Side-chain replacements in a minibinder against translation initiation factor IF-3

The target is translation initiation factor IF-3 from Chloroflexota, possibly a single domain of it: MAVGQRIPHIARDYRINRQIRVPEVRIIEEDGSGVVLDFQAALEMAEEQGLDLVEVAPNQTPPVCKLLDYGRFKFVQQKRERDAKKGQARNELREVRLSMKIGEHDFLSKIKRARDLLAGGAKVKVTVRFRGREIAHPELAIKLLRQAAEALADGAKLERKPMMEARSLSIILAPDEVAVAASARASAPSEGN

The starting design is a minibinder of 63 residues: MSEREREIRAALAELGMTMEELENLSPNALEIFEAQVEWMVQQGASEGYRILLERIRRIMRER

Structure prediction before any mutation:
Amino acid sequence: MAVGQRIPHIARDYRINRQIRVPEVRIIEEDGSGVVLDFQAALEMAEEQGLDLVEVAPNQTPPVCKLLDYGRFKFVQQKRERDAKKGQARNELREVRLSMKIGEHDFLSKIKRARDLLAGGAKVKVTVRFRGREIAHPELAIKLLRQAAEALADGAKLERKPMMEARSLSIILAPDEVAVAASARASAPSEGN
Amino acid sequence: MSEREREIRAALAELGMTMEELENLSPNALEIFEAQVEWMVQQGASEGYRILLERIRRIMRER
Repeated sequence: MAVGQRIPHIARDYRINRQIRVPEVRIIEEDGSGVVLDFQAALEMAEEQGLDLVEVAPNQTPPVCKLLDYGRFKFVQQKRERDAKKGQARNELREVRLSMKIGEHDFLSKIKRARDLLAGGAKVKVTVRFRGREIAHPELAIKLLRQAAEALADGAKLERKPMMEARSLSIILAPDEVAVAASARASAPSEGN
Repeated sequence: MSEREREIRAALAELGMTMEELENLSPNALEIFEAQVEWMVQQGASEGYRILLERIRRIMRER
């Protein structure tokens, strides 16, 4: 049962400085060596160096601490978390749905949504759903998908050609780094300034 | 203008496209258009669509 399992820093925040409530701590140096100090000596040591005393392993005996700049440490951790989420988004498949009778304003809105998803690293399935007798005219749905692919050409590559699935027709677009780079050069000022 | 070119333009016009538009389609859009024209040929569309499909595939090879 996982109920009693300790989850260190549920809010992903570490205890620092006077938040640490133990009589002794083990200070770990950059080379991996460690020394056990009473809490006040460890805190004073951190203050003398202009650093924070950070409890990195609270469930050890005695708890393990490091002397470091906590603000920088948090910044690096947050950056790693954002980078991991970016990698996860690259493998996601998102869907944008179009109706056969979509108006121009709604079409451009759907294209903007698809562009944002592609820019975030996701693949996008663009789907046209058929209603009623519309399924007798798949050529009209293909035309909409072609228009969508053309509007997204500056950031996407066609991964899957039109495919009929029950009562819908769809394509899959994937982010295309070559196309994104070419578009950025065409629309951005020179970076050599 | 040749008979083949005239037939291509007629098929394009039925699909709401000009020859200039065809030649300027992005690679992604050209692949989708090829699939559209191939479907029309399979449904028994005129010889113009078969000739158009041939032209589309030539453009794709040359890009």

The site combines a target helix, running from about Pro138 to Ala153, with neighbouring strands and loops. The binder meets it mainly through its third helix, where Ile32 rests against the target's Arg146, Leu158, Pro162 and Ile171, and Asn28 hydrogen-bonds to the backbone of the target's Ala156 and Leu158. All structures and outcomes here are computed, and none is measured.

In the first trial, Ala29Arg + Phe33Leu is predicted to leave binding about the same. Arg29 forms a salt bridge with the target's Asp154 and a hydrogen bond to the backbone of Glu150, while Leu33 lies against Arg146 as the phenylalanine did. The binder shifts, and its Ser26 loses its hydrogen bonds to Glu150, so gains and losses may cancel.

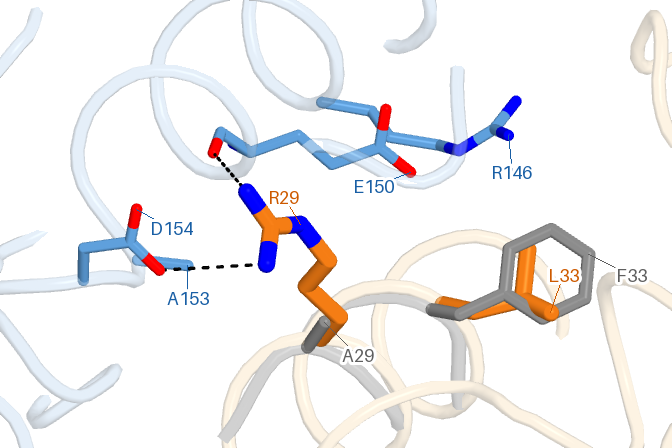
Ala29Arg + Phe33Leu near the target's Arg146, Glu150, Ala153 and Asp154, with the old binder laid onto the new pose, old side chains gray, new ones orange and target residues blue. In every panel, a dashed line is a polar contact in that particular model; the text goes by what most predictions agree on, which may be fewer bonds.

With Ile32Trp + Gln36Ile, modelled affinity worsens. Trp32 reaches toward the target's Ala149, Ala153 and Leu173, giving up the isoleucine's contacts with Pro162 and Ile171, while Ile36 keeps Ile142 and adds Arg146. The bulky indole may push the helix out of its seat, although the effects of the two replacements cannot be separated.

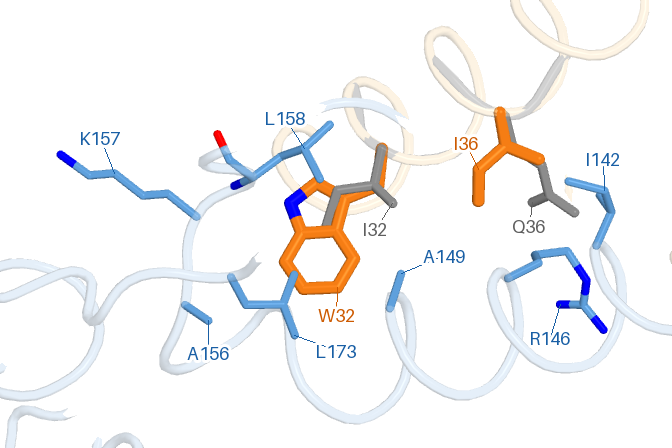
Ile32Trp + Gln36Ile with the target's Ile142, Arg146, Ala149, Leu158 and Leu173, the old binder laid onto the new pose.

Met17Asn + Asn28Lys + Ile32Leu is likely a large setback. No reliable complex emerges, so only the old contacts offer clues. Lysine at binder position 28 is probably too long to reproduce the asparagine's backbone hydrogen bonds, and it brings positive charge near the target's Lys157. Reshaping Ile32 or losing Met17, which grazes Arg146, could also contribute.

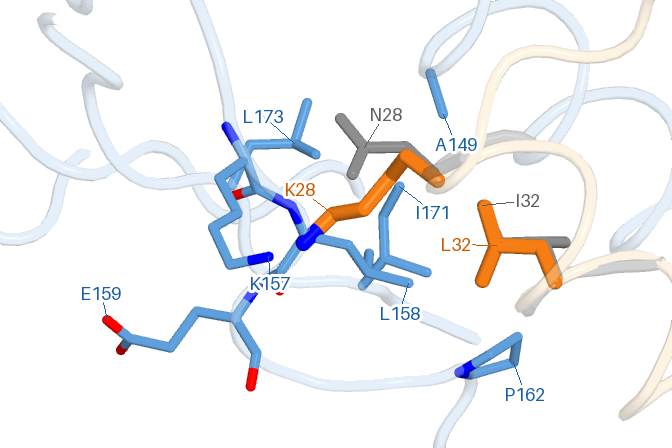
Ile32Leu and Asn28Lys, laid onto the earlier pose, near the target's Lys157, Leu158, Pro162 and Ile171.

Carrying Asn28Thr + Ala29Leu, the binder is predicted to interact more weakly than the running best, and its placement is uncertain. Threonine may be too short to reach the target's strand, while leucine may crowd the spot where Ala29 meets the target's Arg146 and Glu150.

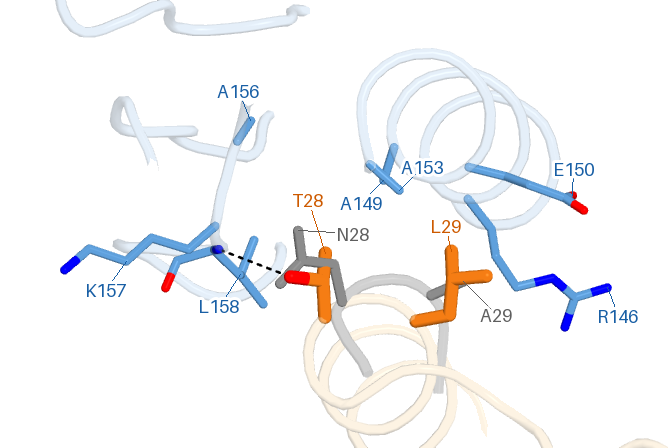
Asn28Thr + Ala29Leu beside the target's Arg146, Glu150, Ala156 and Leu158.

As a variant of the running best, Met17Trp + Asn24Lys is computed to be a far weaker binder, with no dependable pose. The original residues only brush the target, Met17 at Arg146 and Asn24 at Glu150, so lost contacts do not explain the result. Tryptophan might disturb the binder's own loop.

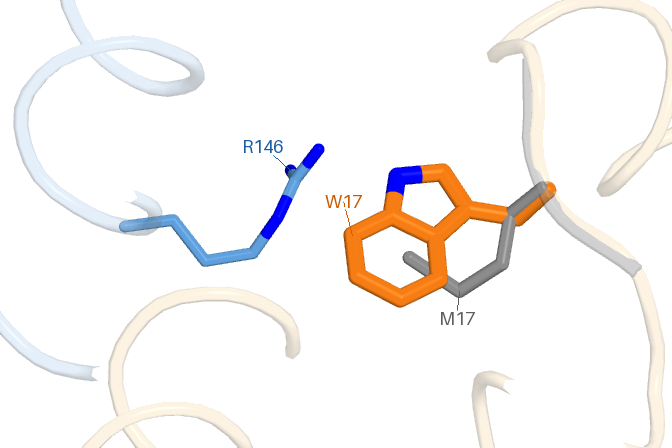
Met17Trp beside the target's Arg146.

If Met17Val + Asn28Asp is made, the binder is expected to bind worse, and again the model cannot place it securely. Aspartate has nearly the shape of asparagine but cannot donate a side-chain hydrogen bond to a backbone carbonyl of the target. That is a plausible cause, though Val17 may share the blame.

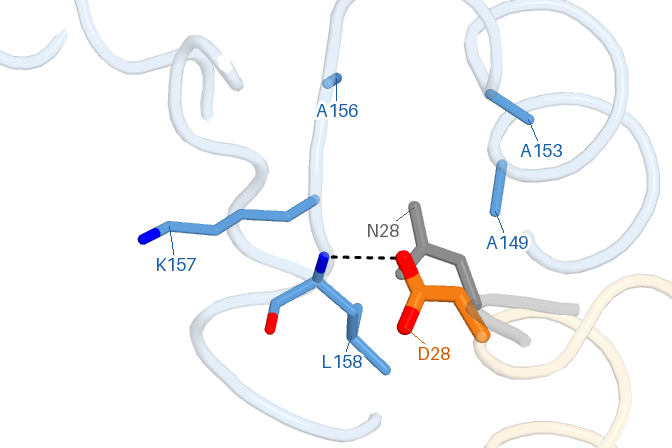
Asn28Asp near the target's Ala153, Ala156, Lys157 and Leu158.

Leu25Arg + Asn28Ile + Gln36Lys makes predicted binding far worse and leaves the pose unresolved. Ile28 has no polar group to offer the target's strand. Arg25 and Lys36 add positive charge near the target's Arg146, and the lysine replaces a glutamine that lay against the nonpolar Ile142.

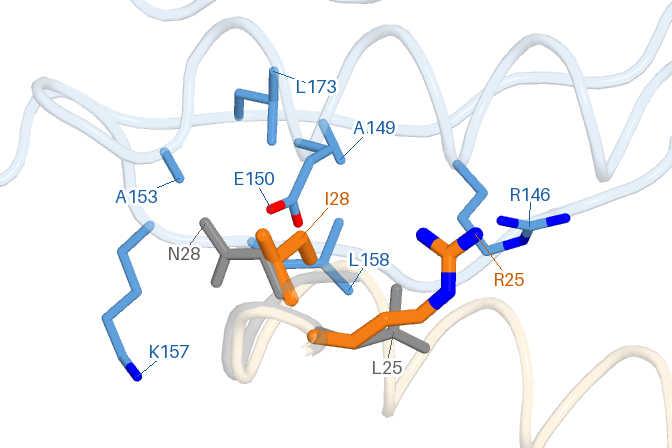
Asn28Ile and Leu25Arg, laid onto the earlier pose, near the target's Arg146, Glu150, Lys157 and Leu158.

With Ala29Gly + Trp39Ala, modelled affinity improves greatly, and this variant becomes the running best. The backbone of Gly29 hydrogen-bonds to the target's Glu150, and the binder's Leu25 now packs against that glutamate too. Ala39 gives up the tryptophan's contact with Pro138. Removing the methyl group at position 29 may let the helices approach more closely, but this trial cannot apportion the credit.

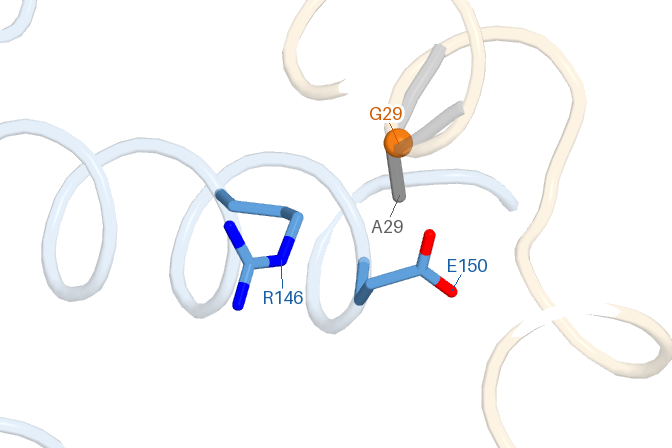
Ala29Gly beside the target's Arg146 and Glu150.

Ala13Glu + Leu25Lys + Gly29Ala is likely a major setback, and it yields no trustworthy complex. Ala13 has no lasting contact with the target. Lys25 places a charge where leucine packed against the target's Arg146 and Glu150, and the restored methyl group at position 29 may obstruct the backbone hydrogen bond.

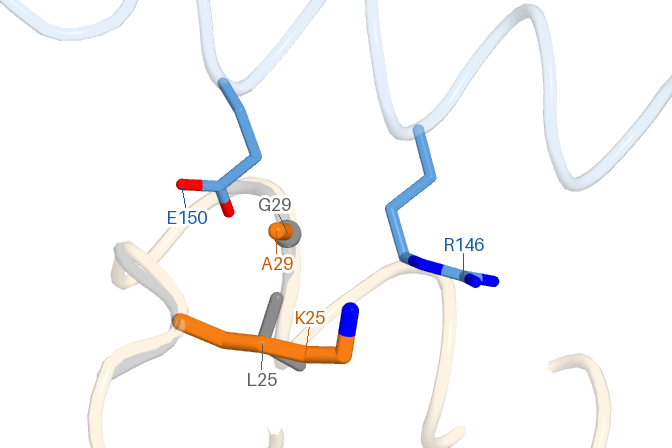
Leu25Lys and Gly29Ala, laid onto the earlier pose, with the target's Arg146 and Glu150.

Carrying Leu25Ala + Phe33Leu, the binder forms a predicted interaction that roughly matches that of the running best, which is retained. Ala25 only skims the target's Glu150, and the Gly29 hydrogen bond disappears, but the binder's Leu33 and Met17 settle against Arg146. That packing may compensate, and neither Leu25 nor the hydrogen bond appears indispensable.

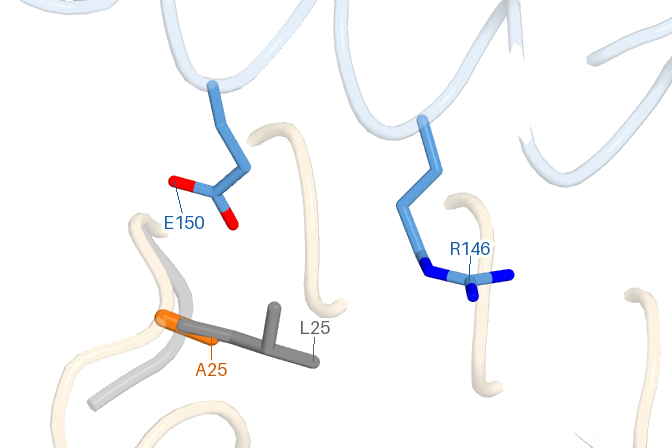
Leu25Ala with the target's Arg146 and Glu150.

As a variant of the running best, Glu21Asp + Ala39Trp is modelled as a weaker binder. Position 21, in the binder's second helix, stays clear of the target, and the restored Trp39 packs only on the target's Pro138. The contacts do not explain the decline, though they suggest that so large a ring earns little in this pose.

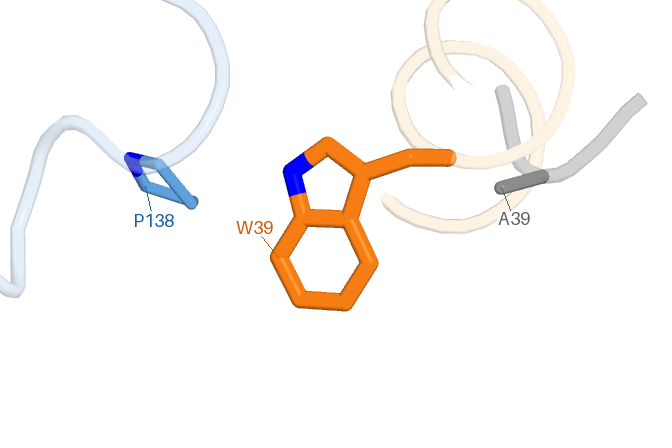
Ala39Trp beside the target's Pro138.

If Glu31Asp + Phe33Ala + Glu34Arg is made, the binder is expected to bind about equally well. Asp31 loosens the contact with the target's Leu158 and Lys161, Ala33 loses a faint contact with Arg146, and Arg34 turns a salt bridge with Lys161 into a pairing of like charges. These contacts therefore seem peripheral, perhaps because water screens charges at the rim.

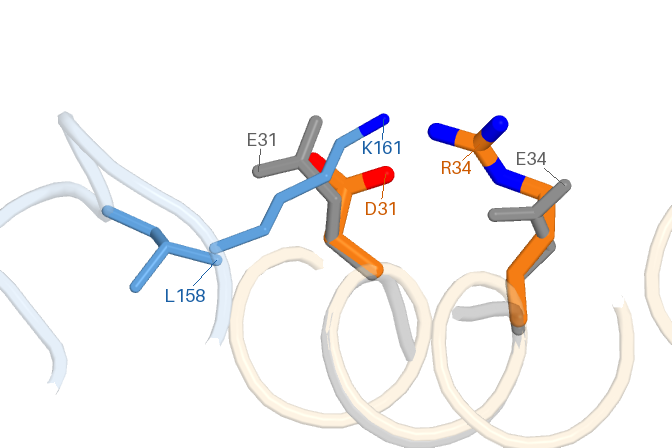
Glu31Asp and Glu34Arg near the target's Leu158 and Lys161.

Met17Val + Leu25Ile makes computed binding much worse. Val17 grazes the target's Arg146 as methionine did, while Ile25 loosens the packing on Arg146 and Glu150. Since alanine was tolerated at position 25, lost packing is an insufficient explanation. These beta-branched residues may instead strain the binder's loops.

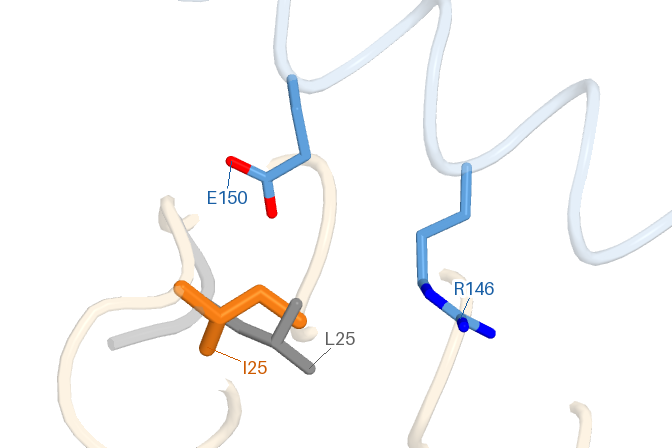
Leu25Ile with the target's Arg146 and Glu150.

With Asn28Thr + Gly29Arg + Ala35Leu, predicted affinity falls sharply and no convincing pose remains. Arginine was tolerated at position 29 in the first trial, albeit in a shifted pose, which points suspicion toward the loss of Asn28 and its hydrogen bonds. Leu35 also adds bulk near the target's Lys161.

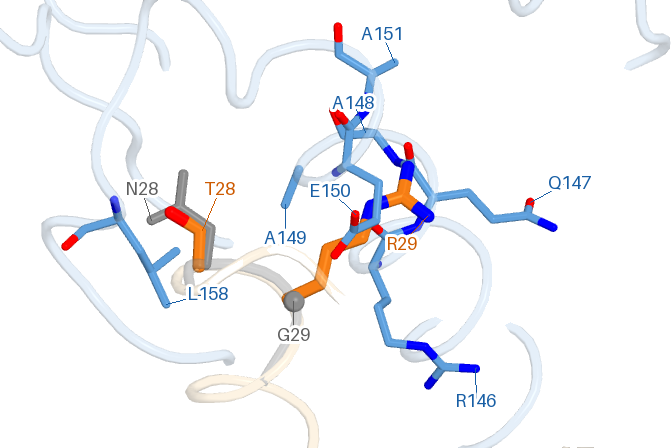
Asn28Thr and Gly29Arg, laid onto the earlier pose, near the target's Arg146, Ala149, Glu150 and Leu158.

Asn24Gln + Ile32Glu is likely a severe setback, and the binder cannot be placed with confidence. The replacement at position 24 is conservative and peripheral. Glu32, however, would bury a carboxylate among the target's Leu158, Pro162 and Ile171, a cost that nearby Arg146 probably cannot repay.

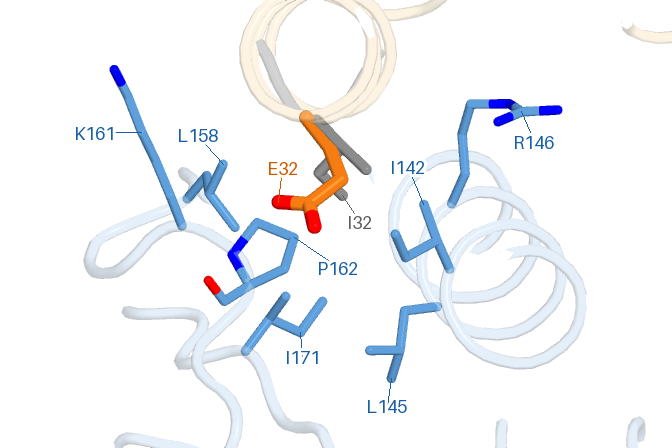
Ile32Glu, laid onto the earlier pose, among the target's Arg146, Leu158, Pro162 and Ile171.

Carrying Glu21Asp + Gln36Leu + Ala39Trp, the binder forms a far stronger predicted interaction and becomes the running best. Leu36 trades the glutamine's hydrogen bond to the target's Arg146 for packing against Ile142, Leu145, Arg146 and Pro162. The pose shifts, Trp39 now spans Pro138, Ile142, Pro162, Met164 and Leu169, and the binder's Leu15 joins the interface while its Ser26 releases Glu150. Because the other two replacements fared worse without it, Leu36 accounts for the reversal, probably by seating the helix so that the tryptophan reaches a nonpolar patch.

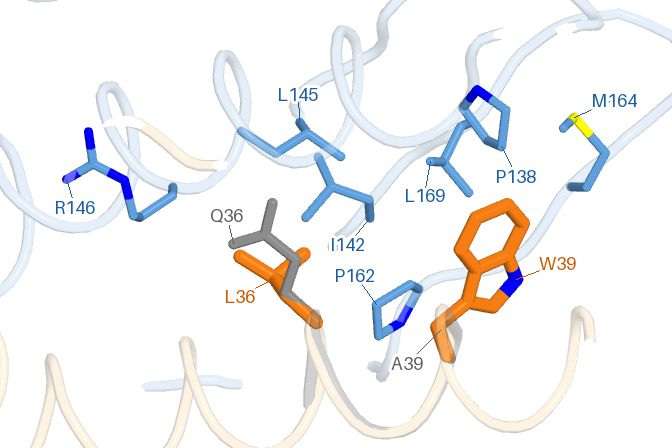
Gln36Leu and Ala39Trp among the target's Pro138, Ile142, Leu145, Pro162, Met164 and Leu169, with the old binder laid onto the new pose.

This last variant is the overall best, with a confidently modelled interface and far better predicted binding than the start, from which it differs by Glu21Asp + Ala29Gly + Gln36Leu: MSEREREIRAALAELGMTMEDLENLSPNGLEIFEALVEWMVQQGASEGYRILLERIRRIMRER

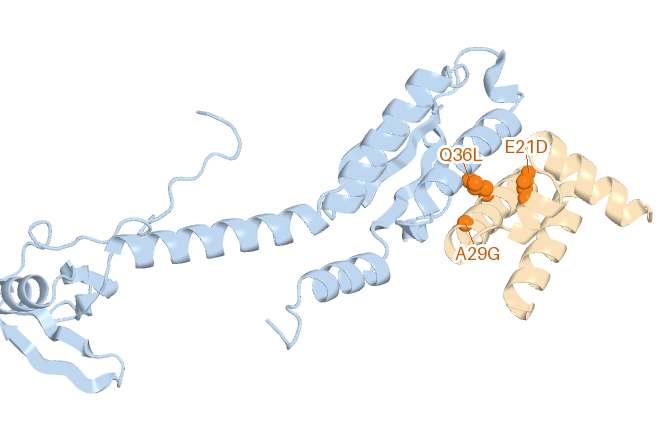
The whole final complex, with the target pale blue, the binder pale orange and side chains that differ from the start as orange spheres.

The predictions favor a binder that lays a nonpolar helical face between the target's helix and strands. Binder positions 32, 36 and 39 carry that face: isoleucine against Ala149, Leu158 and Leu173, leucine against Ile142 and Leu145, and, with that leucine present, tryptophan reaching Met164 and Leu169. The binder's Leu15 and Met40 extend the cover along the target's helix. Asparagine is favored at position 28, where it finally hydrogen-bonds to Asp176 and the backbone of Ala153 and Ala156. Glycine suits position 29, while positions 31, 33 and 34 appear forgiving.

The predictions argue against charge or great bulk at position 32, lysine at 36, positive charge or beta-branching at 25, and replacing Asn28 or Met17. Each of these was tried only alongside other replacements, so the cautions remain inferences.